# Shaping a Nanobody Interface Against a DUF4387 Protein

The starting design is a 119-residue nanobody that the prediction cannot place with confidence on its target, a bacterial DUF4387 domain-containing protein. Every verdict on binding here is computed from predicted structures, and neither structures nor outcomes are measured.

Target sequence: MKYKLIDVASVIRSKNSGPYELTFDVIFKDFDMYNKVKAAKAIDEKAFCRLYNIPESDIIKLVYFDPAKAVKVTIVRPIPSGALGETDVYGAQQHAPLMKYEFEL

Starting nanobody: QVQLVESGGGLVQAGGSLRLSCAASGITDSIDVLGWYRQAPGKERELVAGILLDFGILYYADSVKGRFTISRDNAKNTVYLQMNSLKPEDTAVYYCAAITILPSDKDYWGQGTQVTVSS

The two are predicted to dock like this:
């Protein structure tokens, strides 16, 4: 069955976690969907690489945190926070591709 | 060094309230969670409530949801657990915890504060 991440997540957020790093949190609405997503690895390094057009070497961490029904992902960003040309200094707008993510279970 | 000091435990009758405090110092950017765990005699340490620090997101064990409230005073680096409608099964040693979600397993714990709920 096909799902949209925005329909099953209660939180999809991004922020800068350093001058060269972006962190994303995805919090699921319930444990049933969270456990299915975790078991299928429906959010994994390859999915992020496709969504953000980055190599796997740019995935710093991707972890499932059961108590919060959360997936935390940290990636290398190409333009450091505060650099010339940066339009999202706090990294708060970088979750837009993830909002459109769809997956099958 | 990360240091966690709990206070506010004690004896209370069922239906009563307590507020636990955790003074946290030395918190580094590698710490992902500040929260509370508890351990009753003969049982495993279990989650009570936590704060995902990156976004300030709160989470609770089902057994305490609606009765307990976790909060943080960022100016004082203090985490609170407001415990209302206490039950005898809430009796435990309560531990403040600073958790790293990374595989390093470097978690930090306070010494604990006893909470006893009499029937």
């Amino acid at each position: 069955m096909k799902y949209k991440l925005i329909d099953v997540a209660s939180v999809i957020r991004s922020k800068n976690s350093g001058p060269y790093e972006l962190t994303f949190d995805v919090i699921f609405k319930d444990f049933d969907m969270y456990n299915k997503v975790k078991a299928a690895k429906a959010i994994d390094e390859k999915a992020f690489c496709r969504l953000y057009n980055i190599p796997e070497s740019d995935i710093i961490k991707l972890v499932y945190f059961d108590p919060a029904k959360a997936v935390k992902v940290t990636i290398v960003r190409p333009i450091p926070s505060g650099a010339l040309g940066e339009t999202d200094v706090y990294g708060a707008q970088q979750h837009a591709p993830l909002m459109k993510y769809e997956f099958e279970l | 060094q990360v240091q966690l000091v709990e206070s506010g435990g004690g004896l209370v009758q069922a239906g009563g309230s307590l507020r636990l405090s955790c003074a946290a110092s030395g918190i580094t950017d590698s710490i992902d969670v500040l929260g509370w765990y508890r351990q009753a005699p003969g049982k495993e340490r279990e989650l009570v409530a936590g704060i995902l620090l990156d976004f300030g997101i709160l989470y609770y064990a089902d057994s305490v949801k609606g009765r307990f409230t976790i909060s943080r005073d960022n100016a004082k680096n203090t985490v609170y657990l407001q415990m209302n409608s206490l039950k005898p099964e809430d009796t435990a040693v309560y531990y403040c915890a600073a958790i790293t979600i990374l595989p390093s397993d470097k978690d930090y714990w306070g010494q604990g504060t006893q909470v006893t709920v009499s029937s």

Residues are numbered sequentially along each chain, without an antibody numbering scheme. Each trial edits the current lead, the best design so far, and is compared with it.

## The CDR1 and CDR2 loops

Trial 1 combines the binder edits Asp32→Glu in CDR1 and Leu52→Pro in CDR2. With no settled pose, neither original residue has known contacts. Together the changes decrease predicted affinity, and the variant also lacks a reliable placement. Glutamate lengthens an acidic side chain and proline restricts the backbone, but their effects cannot be separated.

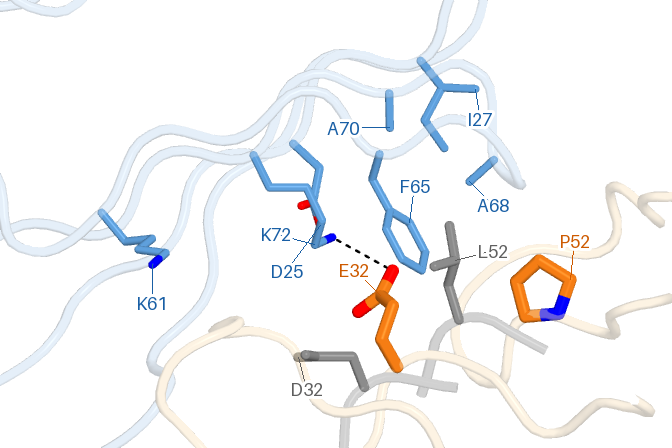
Asp32→Glu and Leu52→Pro with target residues including Asp25, Phe65, Ala68 and Lys72, with old side chains gray, new ones orange and the target's residues blue. The close-ups each come from a single predicted structure, whose polar contacts are dashed; a bond that most other predictions lack is treated as absent in the text.

Trial 2 makes Phe55→His in CDR2, where the phenylalanine has no assignable partners. According to the prediction, the binder is about as good at holding the target as before. It does acquire a defined pose, with His55 against the target's Arg13, Asp25 and Ile27 and hydrogen-bonded to Asp25. A polar ring seems acceptable here, but the lead is unchanged.

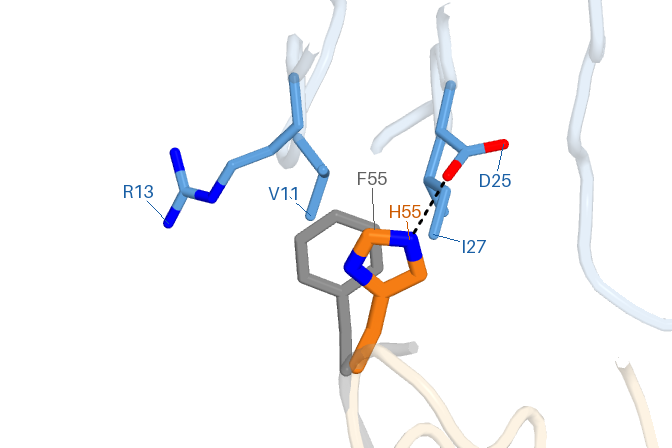
Phe55→His with target Val11, Arg13, Asp25 and Ile27, the old binder laid onto the new pose.

Trial 3 tests Leu52→Arg, again at a residue whose contacts are unknown. Predicted affinity falls relative to the current lead. A long, charged side chain may suit this position less well than leucine, though no dependable pose emerges to show why.

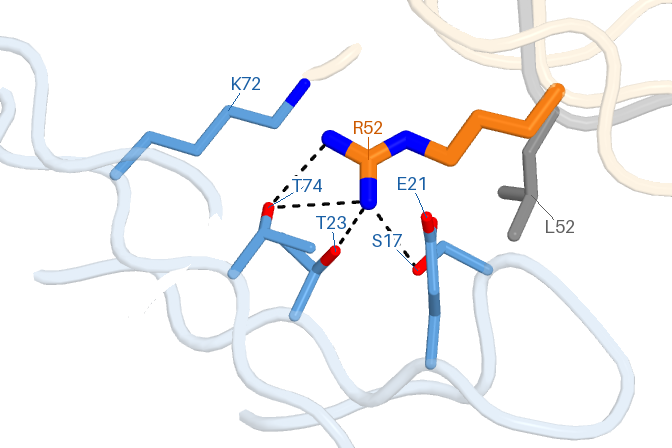
Leu52→Arg with target Ser17, Glu21, Thr23, Lys72 and Thr74, the old binder laid onto the new pose.

Trial 4 replaces the still unplaced phenylalanine through Phe55→Asp. The model marks this as probably a worse binder, and its placement is uncertain. If aspartate sat where histidine did, it would offer no ring for packing and would bring a negative charge toward the target's Asp25.

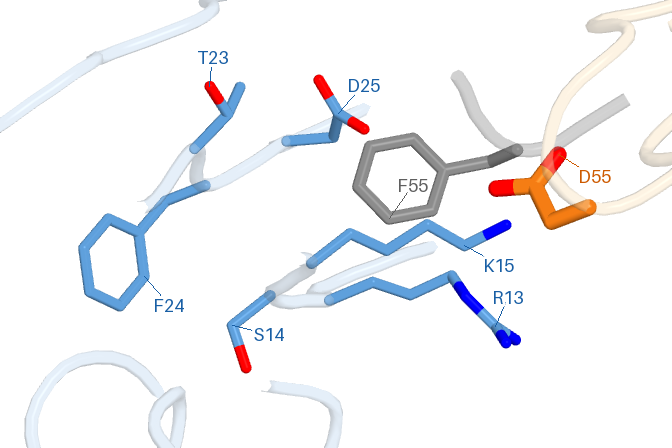
Phe55→Asp with target residues including Arg13, Lys15, Thr23 and Asp25.

## CDR3 and the neighboring loops

Trial 5 pairs Leu102→Ile with Pro103→Tyr, at CDR3 positions with no established contacts. Predicted binding improves greatly, and the variant becomes the current lead. The nanobody now docks in a defined way. Ile102 lies against the target's Lys61, Lys72 and Thr74, while Tyr103 touches Ile60 and forms a hydrogen bond with Glu21.

Lysine has a long hydrocarbon stem, so it can support a nonpolar neighbor such as isoleucine. Replacing proline with tyrosine both frees the backbone and adds a large ring. Either edit could contribute, and the trial isolates neither.

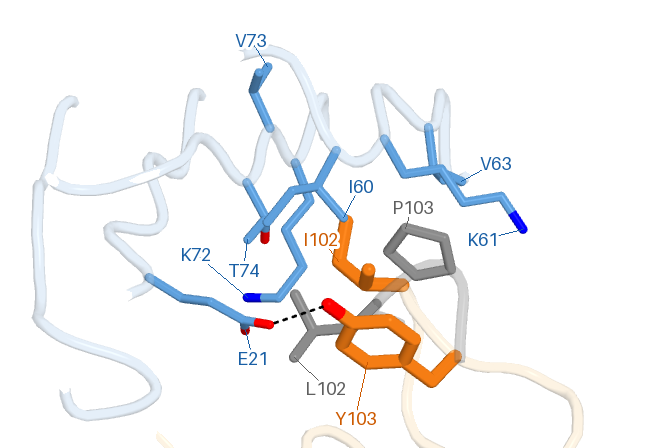
Leu102→Ile and Pro103→Tyr with target residues including Glu21, Ile60, Lys61, Lys72 and Thr74, the old binder laid onto the new pose.

Trial 6 brings together Val33→Phe, Phe55→Ser and Ile102→His. In the lead, Val33 touches the target's Phe65, Phe55 covers Val11, Arg13, Asp25 and Ile27, and Ile102 meets Lys61, Lys72 and Thr74. The changes sharply decrease predicted affinity, and the defined pose disappears. Crowding at 33, a missing ring at 55 or added polarity at 102 could each be responsible.

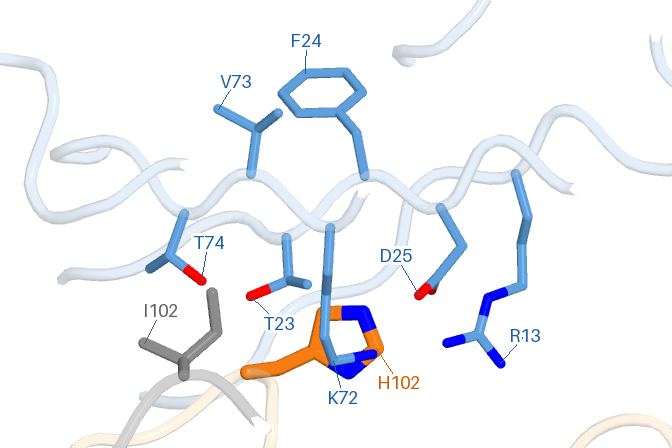
Ile102→His with target residues including Arg13, Asp25, Lys72 and Thr74, the variant laid onto the earlier design's pose.

Trial 7 combines Asp32→His and Ile101→Val. The binder's Asp32 forms a salt bridge with the target's Lys72, and Ile101 rests on Val63, Phe65 and that same lysine. The prediction makes this variant much worse at holding the target, with no trustworthy pose. One edit removes a negative charge and the other shortens a hydrophobic side chain, so both may loosen the hold around Lys72.

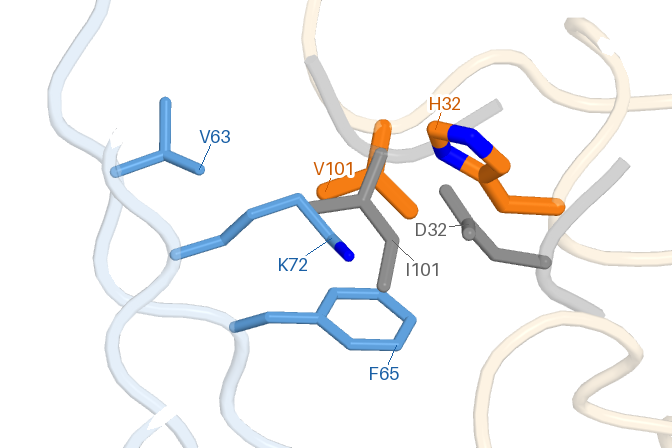
Asp32→His and Ile101→Val with target Val63, Phe65 and Lys72.

Trial 8 changes only the binder's salt-bridge partner for Lys72, through Asp32→Trp. Predicted affinity drops far below that of the current lead, and the nanobody can no longer be placed reliably. Tryptophan is bulky and uncharged, so the position probably needs a negative charge, a small side chain or both.

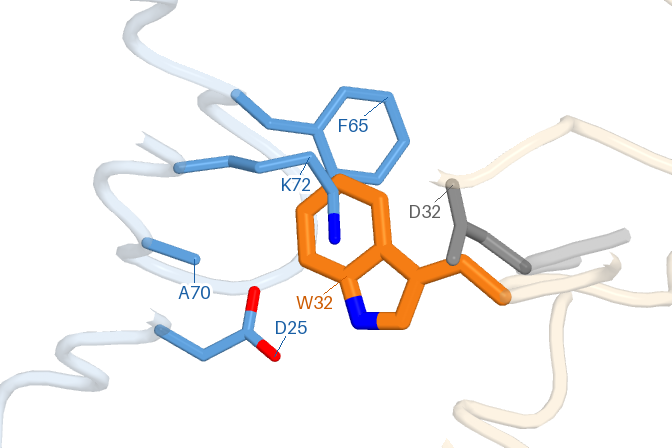
Asp32→Trp with target Asp25, Phe65, Ala70 and Lys72.

Trial 9 makes Thr100→His at a CDR3 residue that has no persistent contact with the target. The model rates this as probably a better binder, and it becomes the current lead. His100 makes no lasting contact either, although the binder's Tyr103 now packs against the target's Glu21. An adjustment of the loop is plausible, but the contacts do not establish the cause.

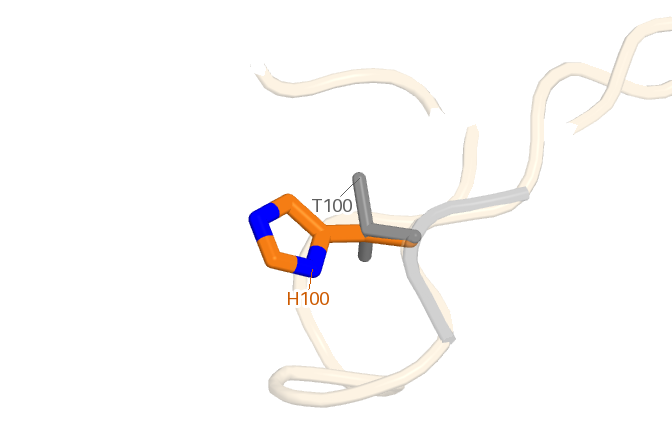
Thr100→His, with no target residue close enough to be drawn.

## The patch around the target's Asp25

Trial 10 tests Phe55→Tyr, adding a hydroxyl to the ring that lies over the target's Val11, Arg13, Asp25 and Ile27. Predicted binding holds roughly steady, so the lead stays. Tyr55 keeps those partners and adds a hydrogen bond to Asp25, while the binder's Tyr59 gains contact with Ala68.

Meanwhile, the binder's Asp54 loses its packing and salt bridge with the target's Arg13 and sits near the like-charged Asp25. The gains and losses may cancel, which is why a new hydrogen bond should be judged together with its surroundings.

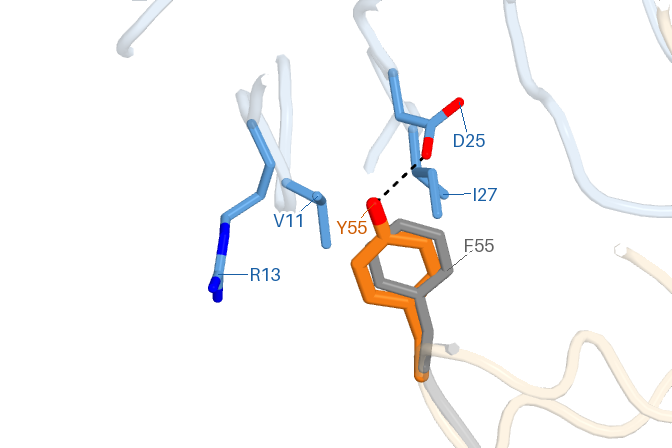
Phe55→Tyr with target Val11, Arg13, Asp25 and Ile27.

Trial 11 combines Phe55→Tyr, Leu58→Pro and Ile102→Leu. Phe55 occupies the patch just described, and Leu58 has no regular partner on the target. Ile102 touches Lys61, Lys72 and Thr74, with a backbone hydrogen bond to Lys61. The changes increase predicted affinity, and all three pass into the current lead.

Tyr55 again bonds to Asp25, with the same costs at Asp54, and Pro58 makes no consistent contact. Leu102, the starting residue restored, packs against Lys61, Val63 and Lys72 without the backbone bond. The binder's Leu52 and Tyr59 gain contact with Ala68, while its Ile57 leaves Ile27. Since tyrosine alone made little difference, the benefit may come from proline shaping CDR2, leucine reaching Val63 or the combination.

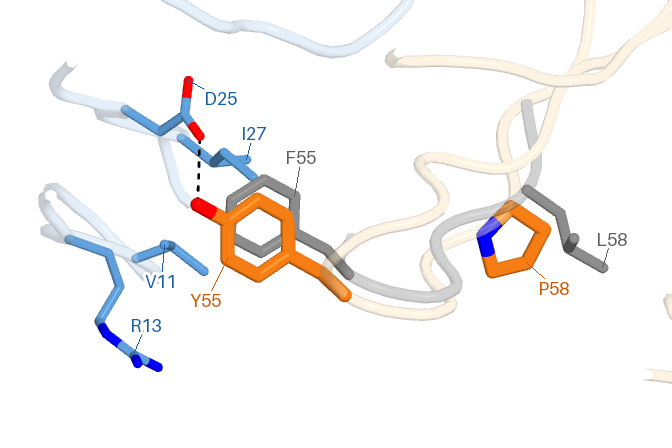
Phe55→Tyr and Leu58→Pro with target Val11, Arg13, Asp25 and Ile27.

Trial 12 makes Tyr55→Val, replacing the ring that spans the patch and bonds to Asp25. According to the prediction, the binder becomes far worse at holding the target. Val55 reaches only Arg13. The binder's Asp54 gains contact with Lys15, and its Tyr103 loses contact with Lys61. Hydrophobicity alone appears insufficient at 55, where the broad rings of phenylalanine, histidine and tyrosine all cover more of the surface.

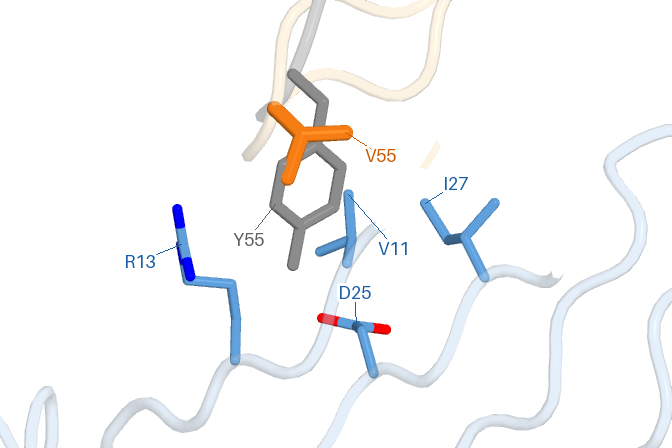
Tyr55→Val with target Val11, Arg13, Asp25 and Ile27.

## Around the target's Phe65

Trial 13 tests Val33→Ala, trimming a CDR1 side chain that touches the target's Phe65. Predicted affinity rises relative to the current lead, and the edit is carried forward. Ala33 has no stable contact with the target, so direct packing does not explain the gain. A smaller residue may let the surrounding loops settle better, a reading compatible with the poor result of the variant containing Phe33.

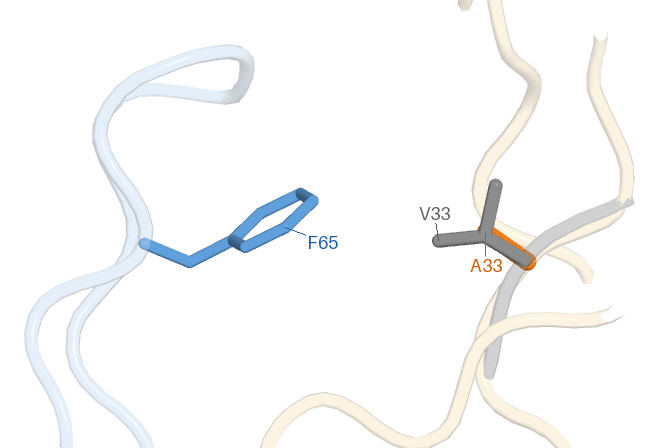
Val33→Ala with target Phe65.

Trial 14 makes Tyr59→Arg in CDR2, where the tyrosine lies against the target's Phe65, Pro67 and Ala68. The model marks this as probably a much worse binder and finds no convincing pose. These three target residues are nonpolar, and a flexible, charged arginine is likely a poor substitute for an aromatic ring against them.

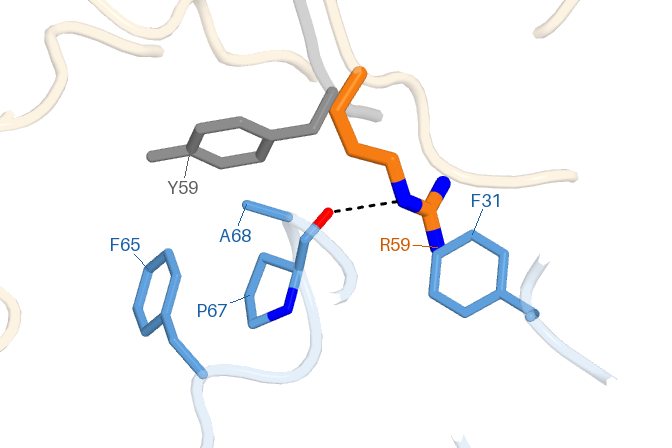
Tyr59→Arg with target Phe31, Phe65, Pro67 and Ala68.

Trial 15 combines Tyr55→Asp, Tyr59→Asp and Leu102→Ala. The original side chains cover, respectively, the target's Asp25 patch, its Phe65–Ala68 stretch, and its Lys61, Val63 and Lys72. Predicted binding worsens greatly, and no clear pose remains. Three packing surfaces shrink at once and two negative charges arrive, so the loss cannot be assigned to any one edit.

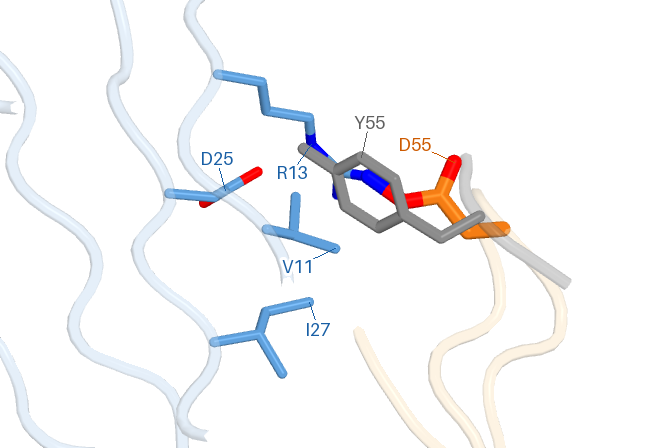
Tyr55→Asp with target Val11, Arg13, Asp25 and Ile27.

## The edges of the interface

Trial 16 tests Tyr103→Trp. In the current lead, this tyrosine's only target partner is Lys61. The change leaves predicted affinity about the same and is not kept. Trp103 touches Ile60 as well as Lys61, so there seems to be room for a larger ring but little reward for it.

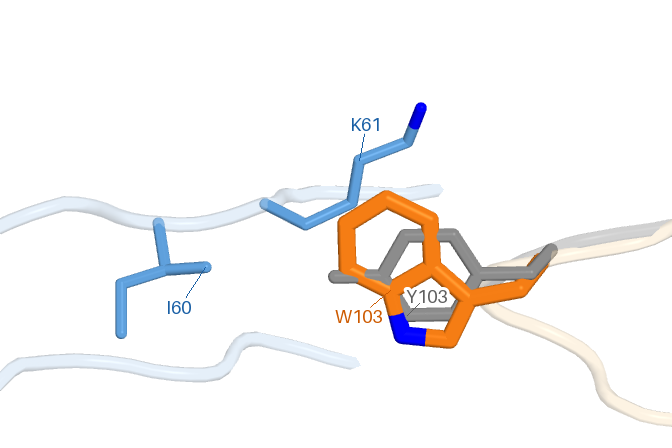
Tyr103→Trp with target Ile60 and Lys61.

Trial 17 makes Thr28→Asp, Leu53→Ile and Asp105→Glu, one edit in each CDR. None of the original residues stays in contact with the target. The prediction finds the binder no better or worse at holding it, and the lead stands. The replacements also lack lasting contacts, which may explain why the set is tolerated.

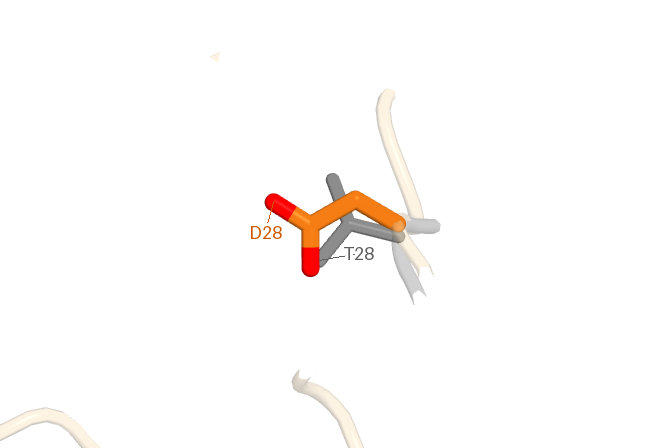
Thr28→Asp, with no target residue close enough to be drawn.

Trial 18 tests Lys106→Arg at a CDR3 position with no sustained target contact. Predicted affinity roughly matches that of the current lead, which is retained. Arginine preserves the positive charge and likewise finds no regular partner, so probably little changes at the interface.

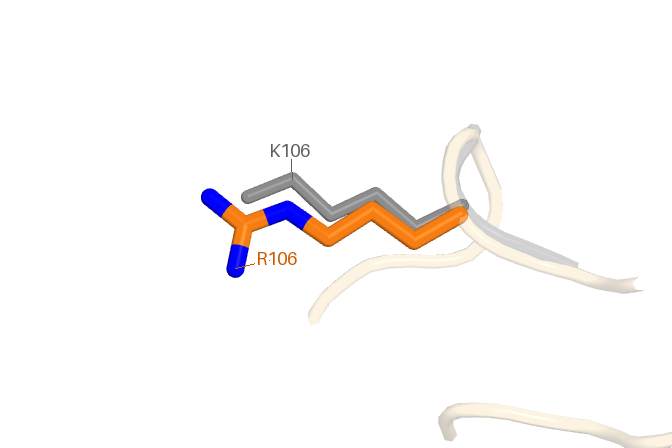
Lys106→Arg, with no target residue close enough to be drawn.

## The interface as a whole

The best design is the lead from trial 13. It carries Val33→Ala, Phe55→Tyr, Leu58→Pro, Thr100→His and Pro103→Tyr, with position 102 back at leucine. It has a confidently modelled interface and is predicted to bind far better than the starting nanobody.

Final nanobody: QVQLVESGGGLVQAGGSLRLSCAASGITDSIDALGWYRQAPGKERELVAGILLDYGIPYYADSVKGRFTISRDNAKNTVYLQMNSLKPEDTAVYYCAAIHILYSDKDYWGQGTQVTVSS

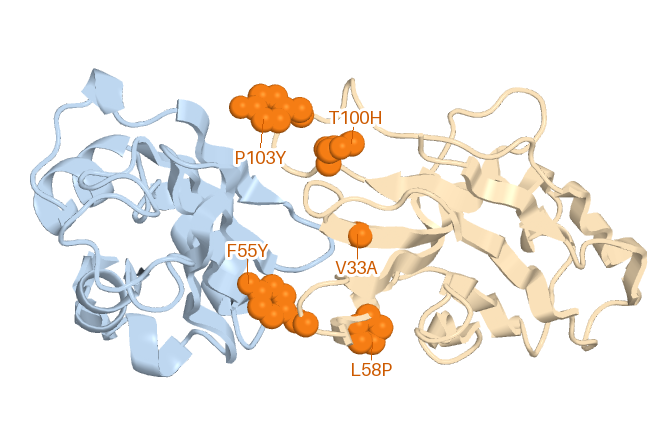
The whole final complex, with the target pale blue, the binder pale orange and the side chains that differ from the start as orange spheres.

The predictions favor a binder that covers the target's exposed strands and the loop at Pro67 and Ala68. In CDR2, they favor a ring at 55 across the target's Val11, Arg13, Asp25 and Ile27, and tyrosine at 59 against Phe65, Pro67 and Ala68. The binder's Leu52 and framework Leu47 add packing on that loop. Its Asp54 forms a salt bridge with Lys15, although it remains near the like-charged Asp25.

Around the target's Lys72, the favored arrangement pairs the binder's Asp32 with the lysine's charge and sets branched hydrophobic residues at 101 and 102 against its stem and nearby Lys61, Val63 and Phe65. Those two positions were never edited alone, so their individual needs are less certain. Tyrosine or tryptophan serves at 103 beside Lys61. Alanine at 33 and histidine at 100 are also favored, apparently through indirect effects.

The predictions argue against valine or aspartate at 55, arginine at 52 or 59, and a bulky, uncharged residue in place of Asp32.